# Redesigning a nanobody against a Bacillus cereus group restriction endonuclease

Target restriction endonuclease: MDRYQFEEFVAQLFQNMGYKTEVTSSSGDYGIDVIARRKGLNIGIQAKRYSDKVPNKAVQEVIAGIAFYNLGRGLVITNNYYTKQAQNQAKSTNVLLWDRDILQQKLREVYGDMKNLDKRE

Starting nanobody, numbered sequentially along the chain: QVQLVESGGGLVQAGGSLRLSCAASGYNIDDLAVGWFRQAPGKEREGVAAMIEFVGFMLYADSVKGRFTISRDKGKNTVYLQMDSLKPEDTATYYCAAKKFSPRVPTFWQWGQGTQVTVSS

Predicted starting complex, target first:
Amino acid sequence: MDRYQFEEFVAQLFQNMGYKTEVTSSSGDYGIDVIARRKGLNIGIQAKRYSDKVPNKAVQEVIAGIAFYNLGRGLVITNNYYTKQAQNQAKSTNVLLWDRDILQQKLREVYGDMKNLDKRE
Amino acid sequence: QVQLVESGGGLVQAGGSLRLSCAASGYNIDDLAVGWFRQAPGKEREGVAAMIEFVGFMLYADSVKGRFTISRDKGKNTVYLQMDSLKPEDTATYYCAAKKFSPRVPTFWQWGQGTQVTVSS
């Protein structure tokens, strides 16, 4: 799966959570892959499909990205885990980290009754 | 396009077991959402089990938890549904379905032709 497919997967997840989503352009988008908007909440999301742990650079990129796009919150989402340095850095920022376990929990919350899985799009 | 061929259905006594197979071609199953669905005559189609391998996510309908197991064989590009402790209520046509995540192109679930499972008392 390439990185753009994972970005679309994340965008669809947030759509099913009730957000209006925008996947940013394919070129230099200041560390934000998906912008998710809901009344009173605008989130800049970086979607990282890595074979290894996500480093603190991802947190730094999202910090810059939410400033550029004037967004209230940052979020890094991965199908993997974060380095300790990334976890520690995120604690001092407005950037949340969703690792594999949290992502799985969100998927269960959204798709757990099986009804959203077979809907046409 | 992904193409799906189900097999392994048949007639079995209550308490028995069957293993359904869904052979996929055209795409790697590890990059897809793959699900098993079933429909009995006169009833709506319902989700049975689903797998999103690239995030390590599996989901089961409450009616089959503890009895059914979804799995895959990457080398054969095949998803399985192991059905144990079968009940007459499990009698249905079982369908495999898959969804690809593609940016900027609408995607729909692709369905197999179905395989009949009949559980006699």

All structures and binding effects here are computed predictions that only experiments could confirm.

## Round 1: P103->A + P106->G + W109->G

What happens when the binder's CDR3 loop gives up two prolines and a tryptophan? The combination is predicted to improve binding and becomes the best design so far.

P103 rested against target Y4, whereas the A103 backbone hydrogen-bonds to target E8. Position 106, previously without a steady partner, bonds backbone to backbone with target K119. W109's contacts with target L117 disappear, but the pose shifts and the backbones of binder S102 and V105 reach target Q12. A more flexible loop may fit better, though no single change can be credited.

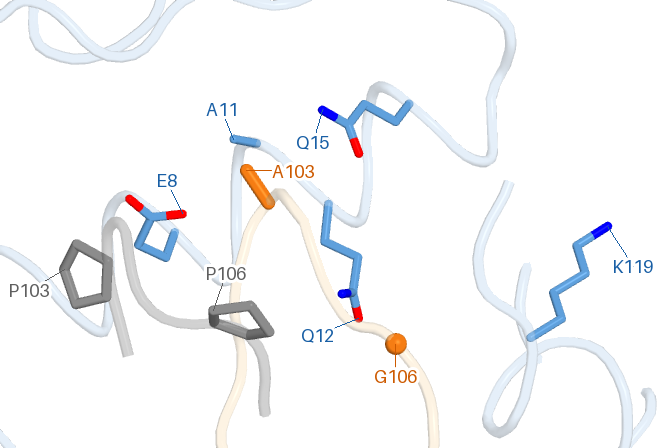
P103->A and P106->G near target E8, A11, Q12, Q15 and K119, with the old binder overlaid on the new pose (old side chains gray, new orange, target blue). Each close-up shows one of several predicted models, with close polar atoms joined by dashes; the description keeps to bonds found in a majority of the models.

## Round 2: F54->L

Can leucine stand in for this CDR2 phenylalanine? Here it is predicted to impair binding, so F54 stays.

The ring lies against target M1, F6 and F9. Leucine keeps F6 but trades the others for target R49 and N79, and its backbone hydrogen bond moves from target N79 to R100. Binder D31 also loses target M1. In this design, the broader ring seems to hold the hydrophobic patch better.

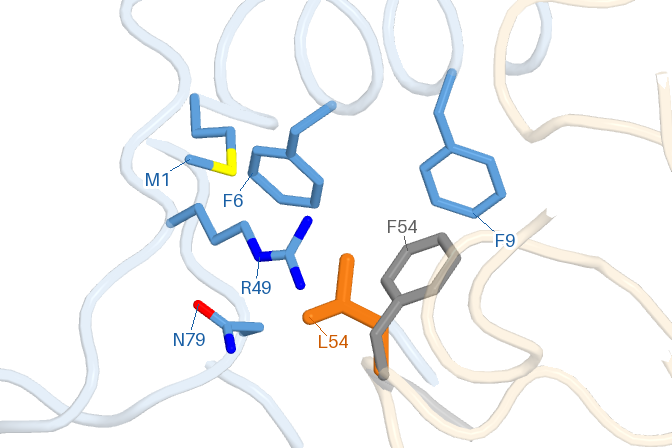
F54->L among target M1, F6, F9, R49 and N79.

## Round 3: D31->N + F57->G + F101->M

How does a change in each binding loop fare? The variant is far less likely to bind, by the model, and is dropped.

No reliable pose emerges, so only the old contacts offer clues. D31 formed a salt bridge with target R49, F57 covered target L107 and R108, and F101 met target F9. Removing a charge and two aromatic rings together plausibly takes away too much support.

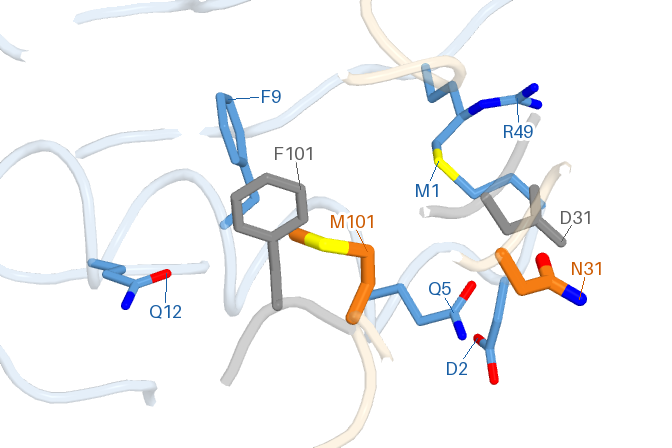
F101->M and D31->N with target M1, D2, Q5, F9, Q12 and R49.

## Round 4: A33->M

What does a longer side chain do at this CDR1 position? It is predicted to be beneficial, and M33 is carried forward.

Alanine made no lasting contact, while methionine reaches target Y111 and L117. Its flexible, nonpolar chain probably fills space beside these hydrophobic residues. Elsewhere, binder A50 gains target L117, and binder I52 switches from target F9 to L107.

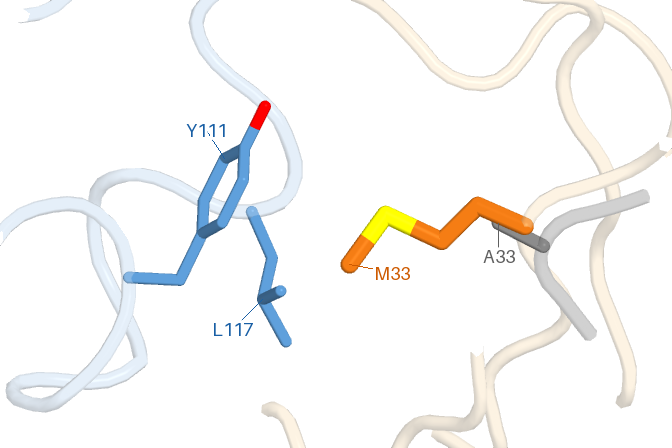
A33->M beside target Y111 and L117.

## Round 5: F101->L + R104->N

Does CDR3 suit smaller residues at these positions? The pair yields a much poorer predicted binder and is not kept.

L101 still meets target F9 and adds M1. R104 only grazed target Q15, and N104 similarly brushes Q12 and Q15. Those local differences hardly explain the drop. The cost may lie in CDR2, where binder V55 loses target F9 and binder L59 loses target Y111.

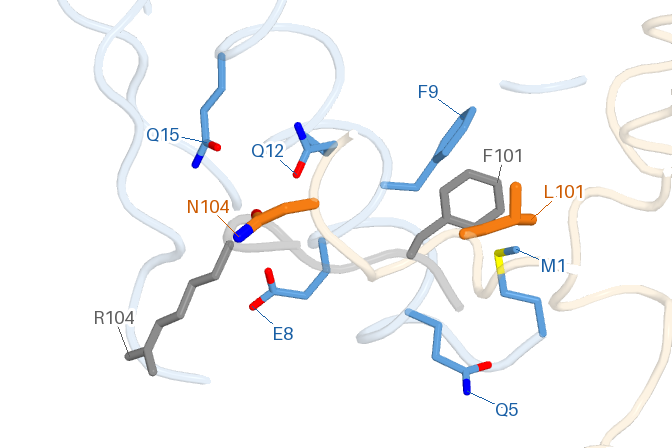
F101->L and R104->N with target M1, Q5, E8, F9, Q12 and Q15.

## Round 6: Y27->N + D31->Y + T107->V

What if CDR1 loses one tyrosine and gains another, while CDR3 takes a valine? This is predicted to be strongly deleterious, and the round 4 design stands.

Y31 hydrogen-bonds to target D2 and touches Q5, but gives up the aspartate's salt bridge with target R49. Position 27 loses a faint contact with target Q5, while position 107 stays against target R120. Binder A103 also loses its backbone bonds to target E8 and Q15, so the polar losses may outweigh the gains.

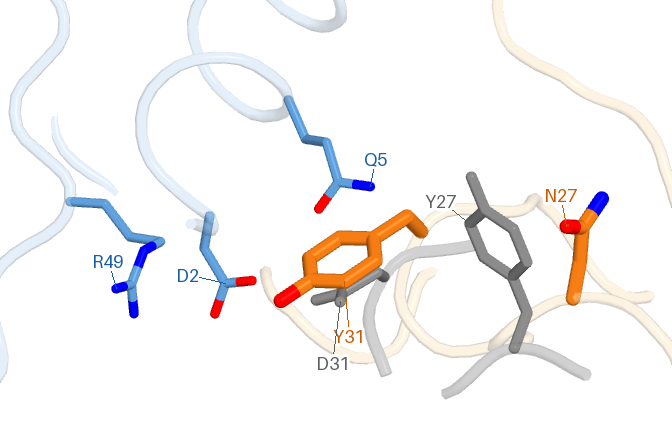
D31->Y and Y27->N near target D2, Q5 and R49.

## Round 7: G56->D + F108->T

How about adding an acid to CDR2 and removing a ring from CDR3? Together they are predicted to improve binding, and both join the best design so far.

D56 preserves the glycine's backbone bond to target Q104 and adds a salt bridge with target R100. T108 gives up the phenylalanine's contacts with target L117 and D118, while binder framework residues F37 and W111 pick up target M114 and D118, respectively. The new charge pair is an appealing explanation, but neither change is tested alone.

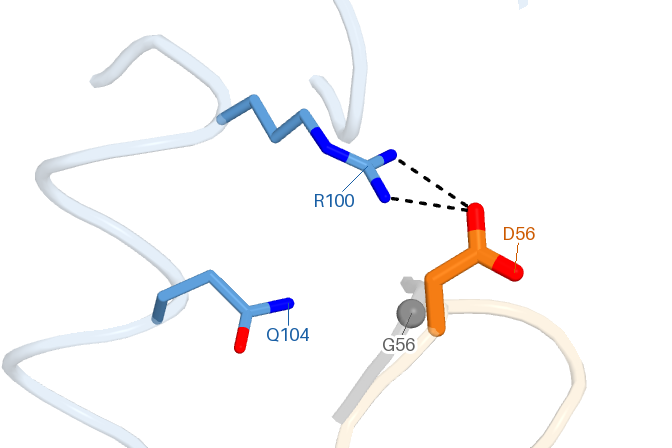
G56->D with target R100 and Q104.

## Round 8: F57->Y

Is there room for a hydroxyl on this CDR2 ring? Tyrosine makes a poorer predicted binder, so F57 remains.

Both rings lie against target L107 and R108, but tyrosine loses target Q104, and binder L59 slips off target Y111. The hydroxyl finds no hydrogen bond on the target, suggesting that it disturbs the packing with little in return.

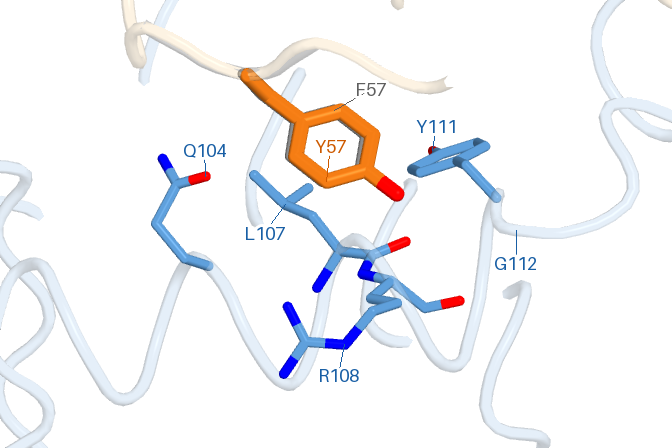
F57->Y alongside target Q104, L107, R108, Y111 and G112.

## Round 9: F54->L + F101->L

What if both binder phenylalanines that touch target F9 become leucine? The pair is predicted to be roughly neutral and is not adopted.

Unlike in round 2, L54 retains target M1, F6 and F9, adding Q5 and R49. Its backbone bond moves from target N79 to R49. L101 keeps target F9 and gains a backbone bond to Q5. Leucine can apparently serve at position 54 when the surrounding design lets it cover the whole patch.

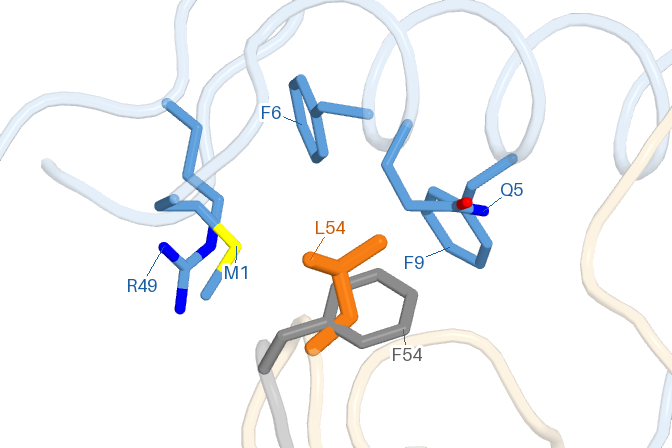
F54->L among target M1, Q5, F6, F9 and R49.

## Round 10: K99->R + F101->L

How does L101 fare with an arginine nearby in CDR3? This pairing is predicted to impair binding severely and is discarded.

K99 hydrogen-bonded to the backbone of target N116, whereas R99 only skims target Y111, N116 and L117. L101 keeps target F9 and adds M1. In CDR2, binder V55 leaves target F9 and binder D56 loses its salt bridge with target R100, which suggests a disturbance spreading across the interface.

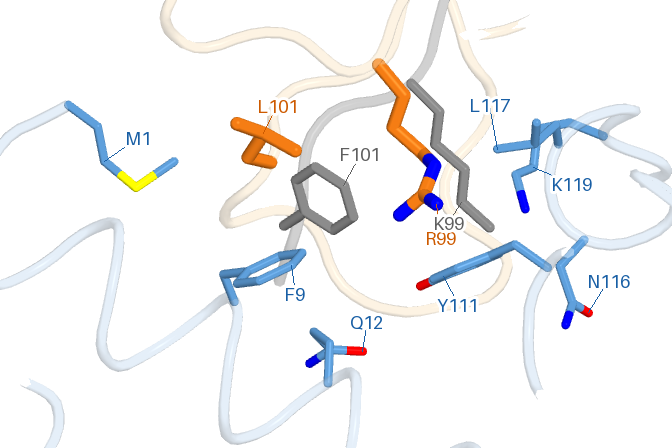
F101->L and K99->R with target M1, F9, Q12, Y111, N116, L117 and K119.

## Round 11: V34->I + L59->V + K99->R

And if that arginine comes with conservative changes in CDR1 and CDR2? Predicted binding is about the same, so the round 7 design stays.

This time R99 preserves the bond to target N116 and also leans on K119, so arginine is not always harmful here. The shorter V59 keeps target G112 and M114 but loses Y111, which binder I52 and F57 now touch, perhaps compensating. Position 34 remains at the fringe of target L117.

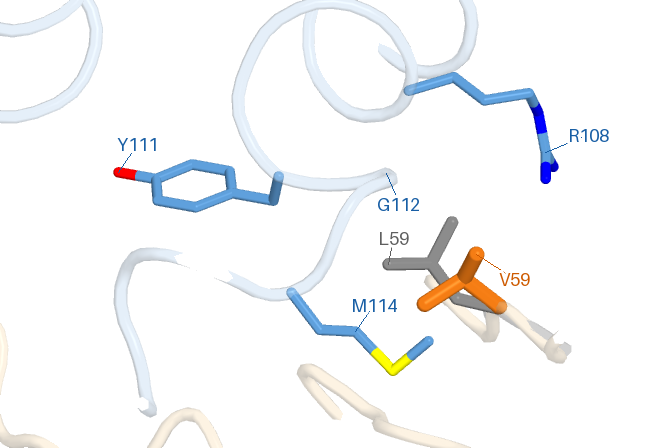
L59->V near target R108, Y111, G112 and M114.

## Round 12: D31->E + F54->N + F57->W

What comes of lengthening the CDR1 acid and replacing both CDR2 phenylalanines? The result is a far poorer predicted binder and is set aside.

N54 retains only target M1, losing F6, F9 and the backbone bond to N79. E31 moves from target M1 to Q5, and W57 exchanges target R108 for Y111. A small polar amide is a poor match for an aromatic patch, making N54 a likely contributor, though its effect is not isolated.

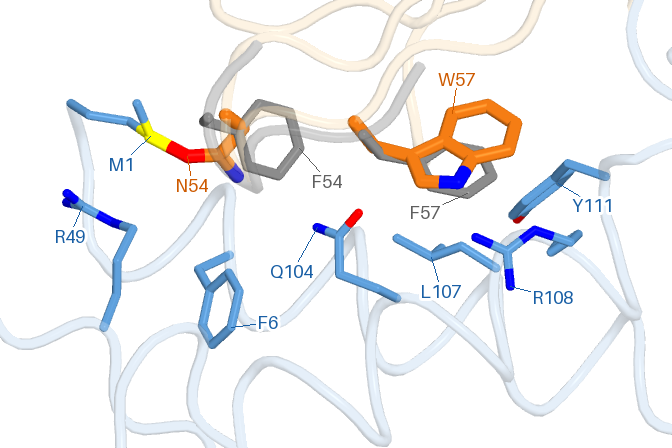
F54->N and F57->W with target M1, F6, R49, Q104, L107, R108 and Y111.

## Round 13: G35->D + A50->G + S102->P

Can a small residue be swapped in each loop? These swaps are predicted to be highly deleterious, and none is kept.

The variant cannot be placed on the target with confidence, so explanations are tentative. G35 sat at the edge of target L117, and A50 near M114 and L117, a nonpolar area that may resist a new charge. The S102 backbone bonded to target Q12, and proline, being rigid and lacking an amide hydrogen, could upset that arrangement.

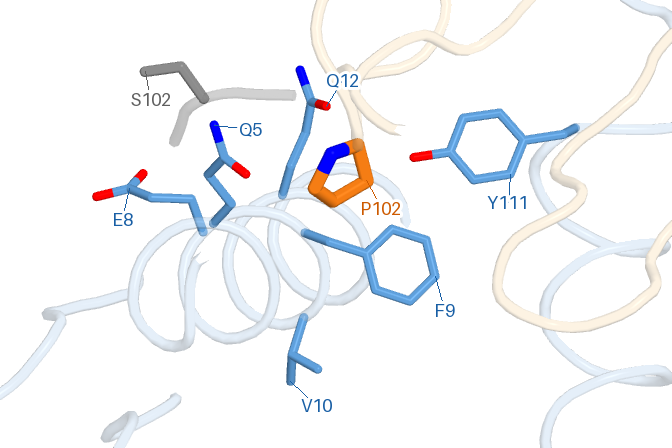
S102->P overlaid on the earlier design's pose, with target Q5, E8, F9, V10, Q12 and Y111.

## Round 14: F101->L + T107->V

Do these two CDR3 changes work together? The variant is less likely to bind, by the model, and the best design so far is unchanged.

L101 keeps target F9 and adds Q12 and Y111, while V107 brushes target Q12 where threonine had no stable contact. However, binder L59 loses target Y111 and binder A103 loses its bond to target Q15. The local gains may come at the expense of the wider fit.

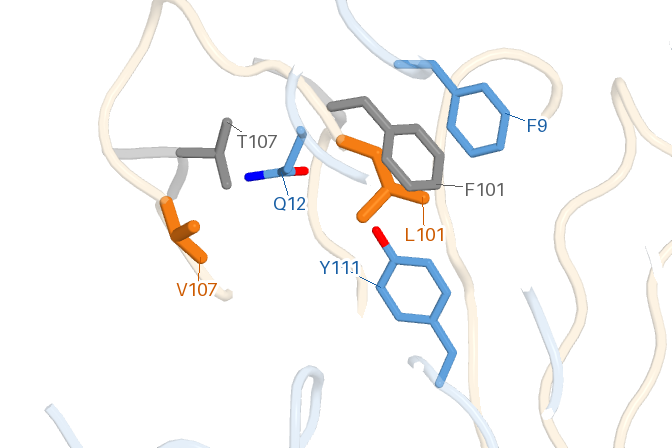
F101->L and T107->V near target F9, Q12 and Y111.

## Round 15: V55->Y + A103->Y + G109->E

What about larger side chains in CDR2 and CDR3? They are predicted to impair binding sharply and are rejected.

The model finds no convincing pose. Previously, V55 nestled against target F9 and L107, and A103 sat against target A11 with its backbone bonded to E8 and Q15. G109 lightly touched target K119. Tyrosine may be too bulky for one or both of the close-fitting sites.

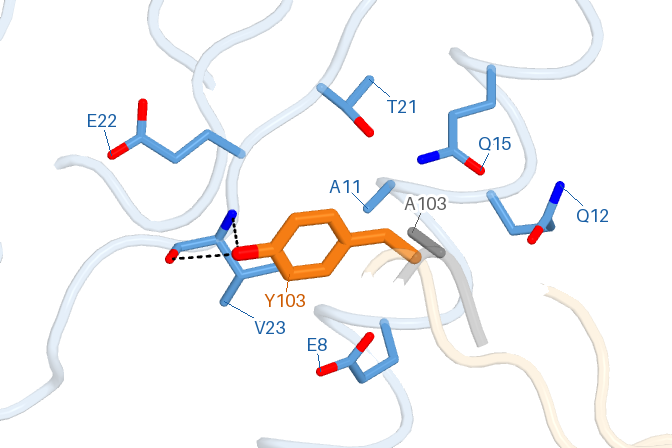
A103->Y with target E8, A11, Q12, Q15, T21, E22 and V23.

## Round 16: V34->I + R104->P

How does a CDR3 proline fare alongside a CDR1 isoleucine? The pair is much less likely to bind, by the model, and is not retained.

Position 34 still just grazes target L117. R104 had a salt bridge with target E8, whereas P104 merely brushes Q12, and neighbouring binder A103 loses target E8, A11 and Q15. Since V34->I was part of a neutral set in round 11, the proline is the likelier cause.

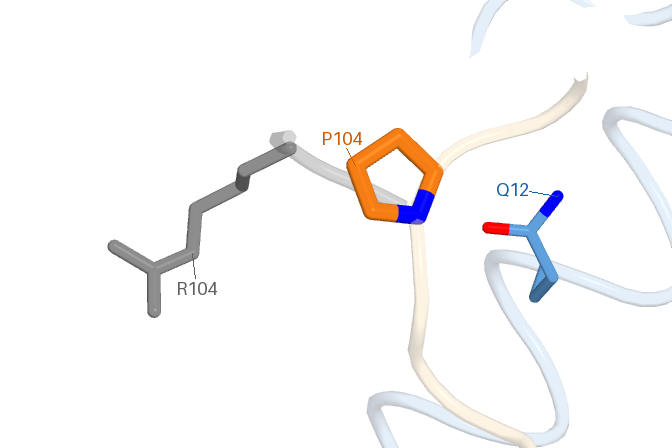
R104->P near target Q12, with the old binder overlaid on the new pose.

## What this target wants from a binder

The best design overall comes from round 7 and is a far better predicted binder than the start, with a confidently modelled interface. It carries A33->M + G56->D + P103->A + P106->G + F108->T + W109->G.

Final nanobody: QVQLVESGGGLVQAGGSLRLSCAASGYNIDDLMVGWFRQAPGKEREGVAAMIEFVDFMLYADSVKGRFTISRDKGKNTVYLQMDSLKPEDTATYYCAAKKFSARVGTTGQWGQGTQVTVSS

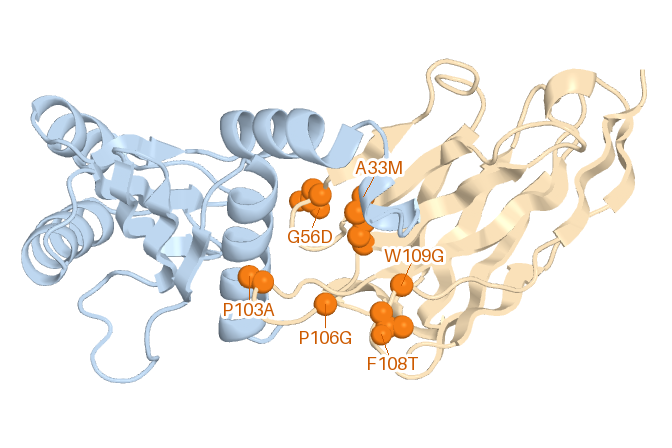
The final complex, with the target pale blue, the binder pale orange and side chains that differ from the start as orange spheres.

The predictions favor broad hydrophobic coverage. Binder F54, V55 and F101 gather around target F9, binder F57 lies on target L107 and R108, and binder M33, F37 and L59 share the surface formed by target Y111, M114 and L117. Methionine at binder position 33 is the only gain traced to a single change. Phenylalanine is the safest choice at 54, 57 and 101, although paired leucines at 54 and 101 are tolerated.

Around that core, the model favors complementary charges, with binder D56 facing target R100, binder R104 facing target E8, and binder R45 facing target D118. It also prefers a CDR3 that hydrogen-bonds from position 99 to target N116, and from the backbones of the small S102 and A103 to target E8, Q12 and Q15.

The predictions argue against tyrosine at binder position 57. Less certainly, because these changes come in groups, they also discourage replacing binder D31 or introducing a polar residue at 54, a charge at 35, bulky rings at 55 and 103, or proline at 102 to 104.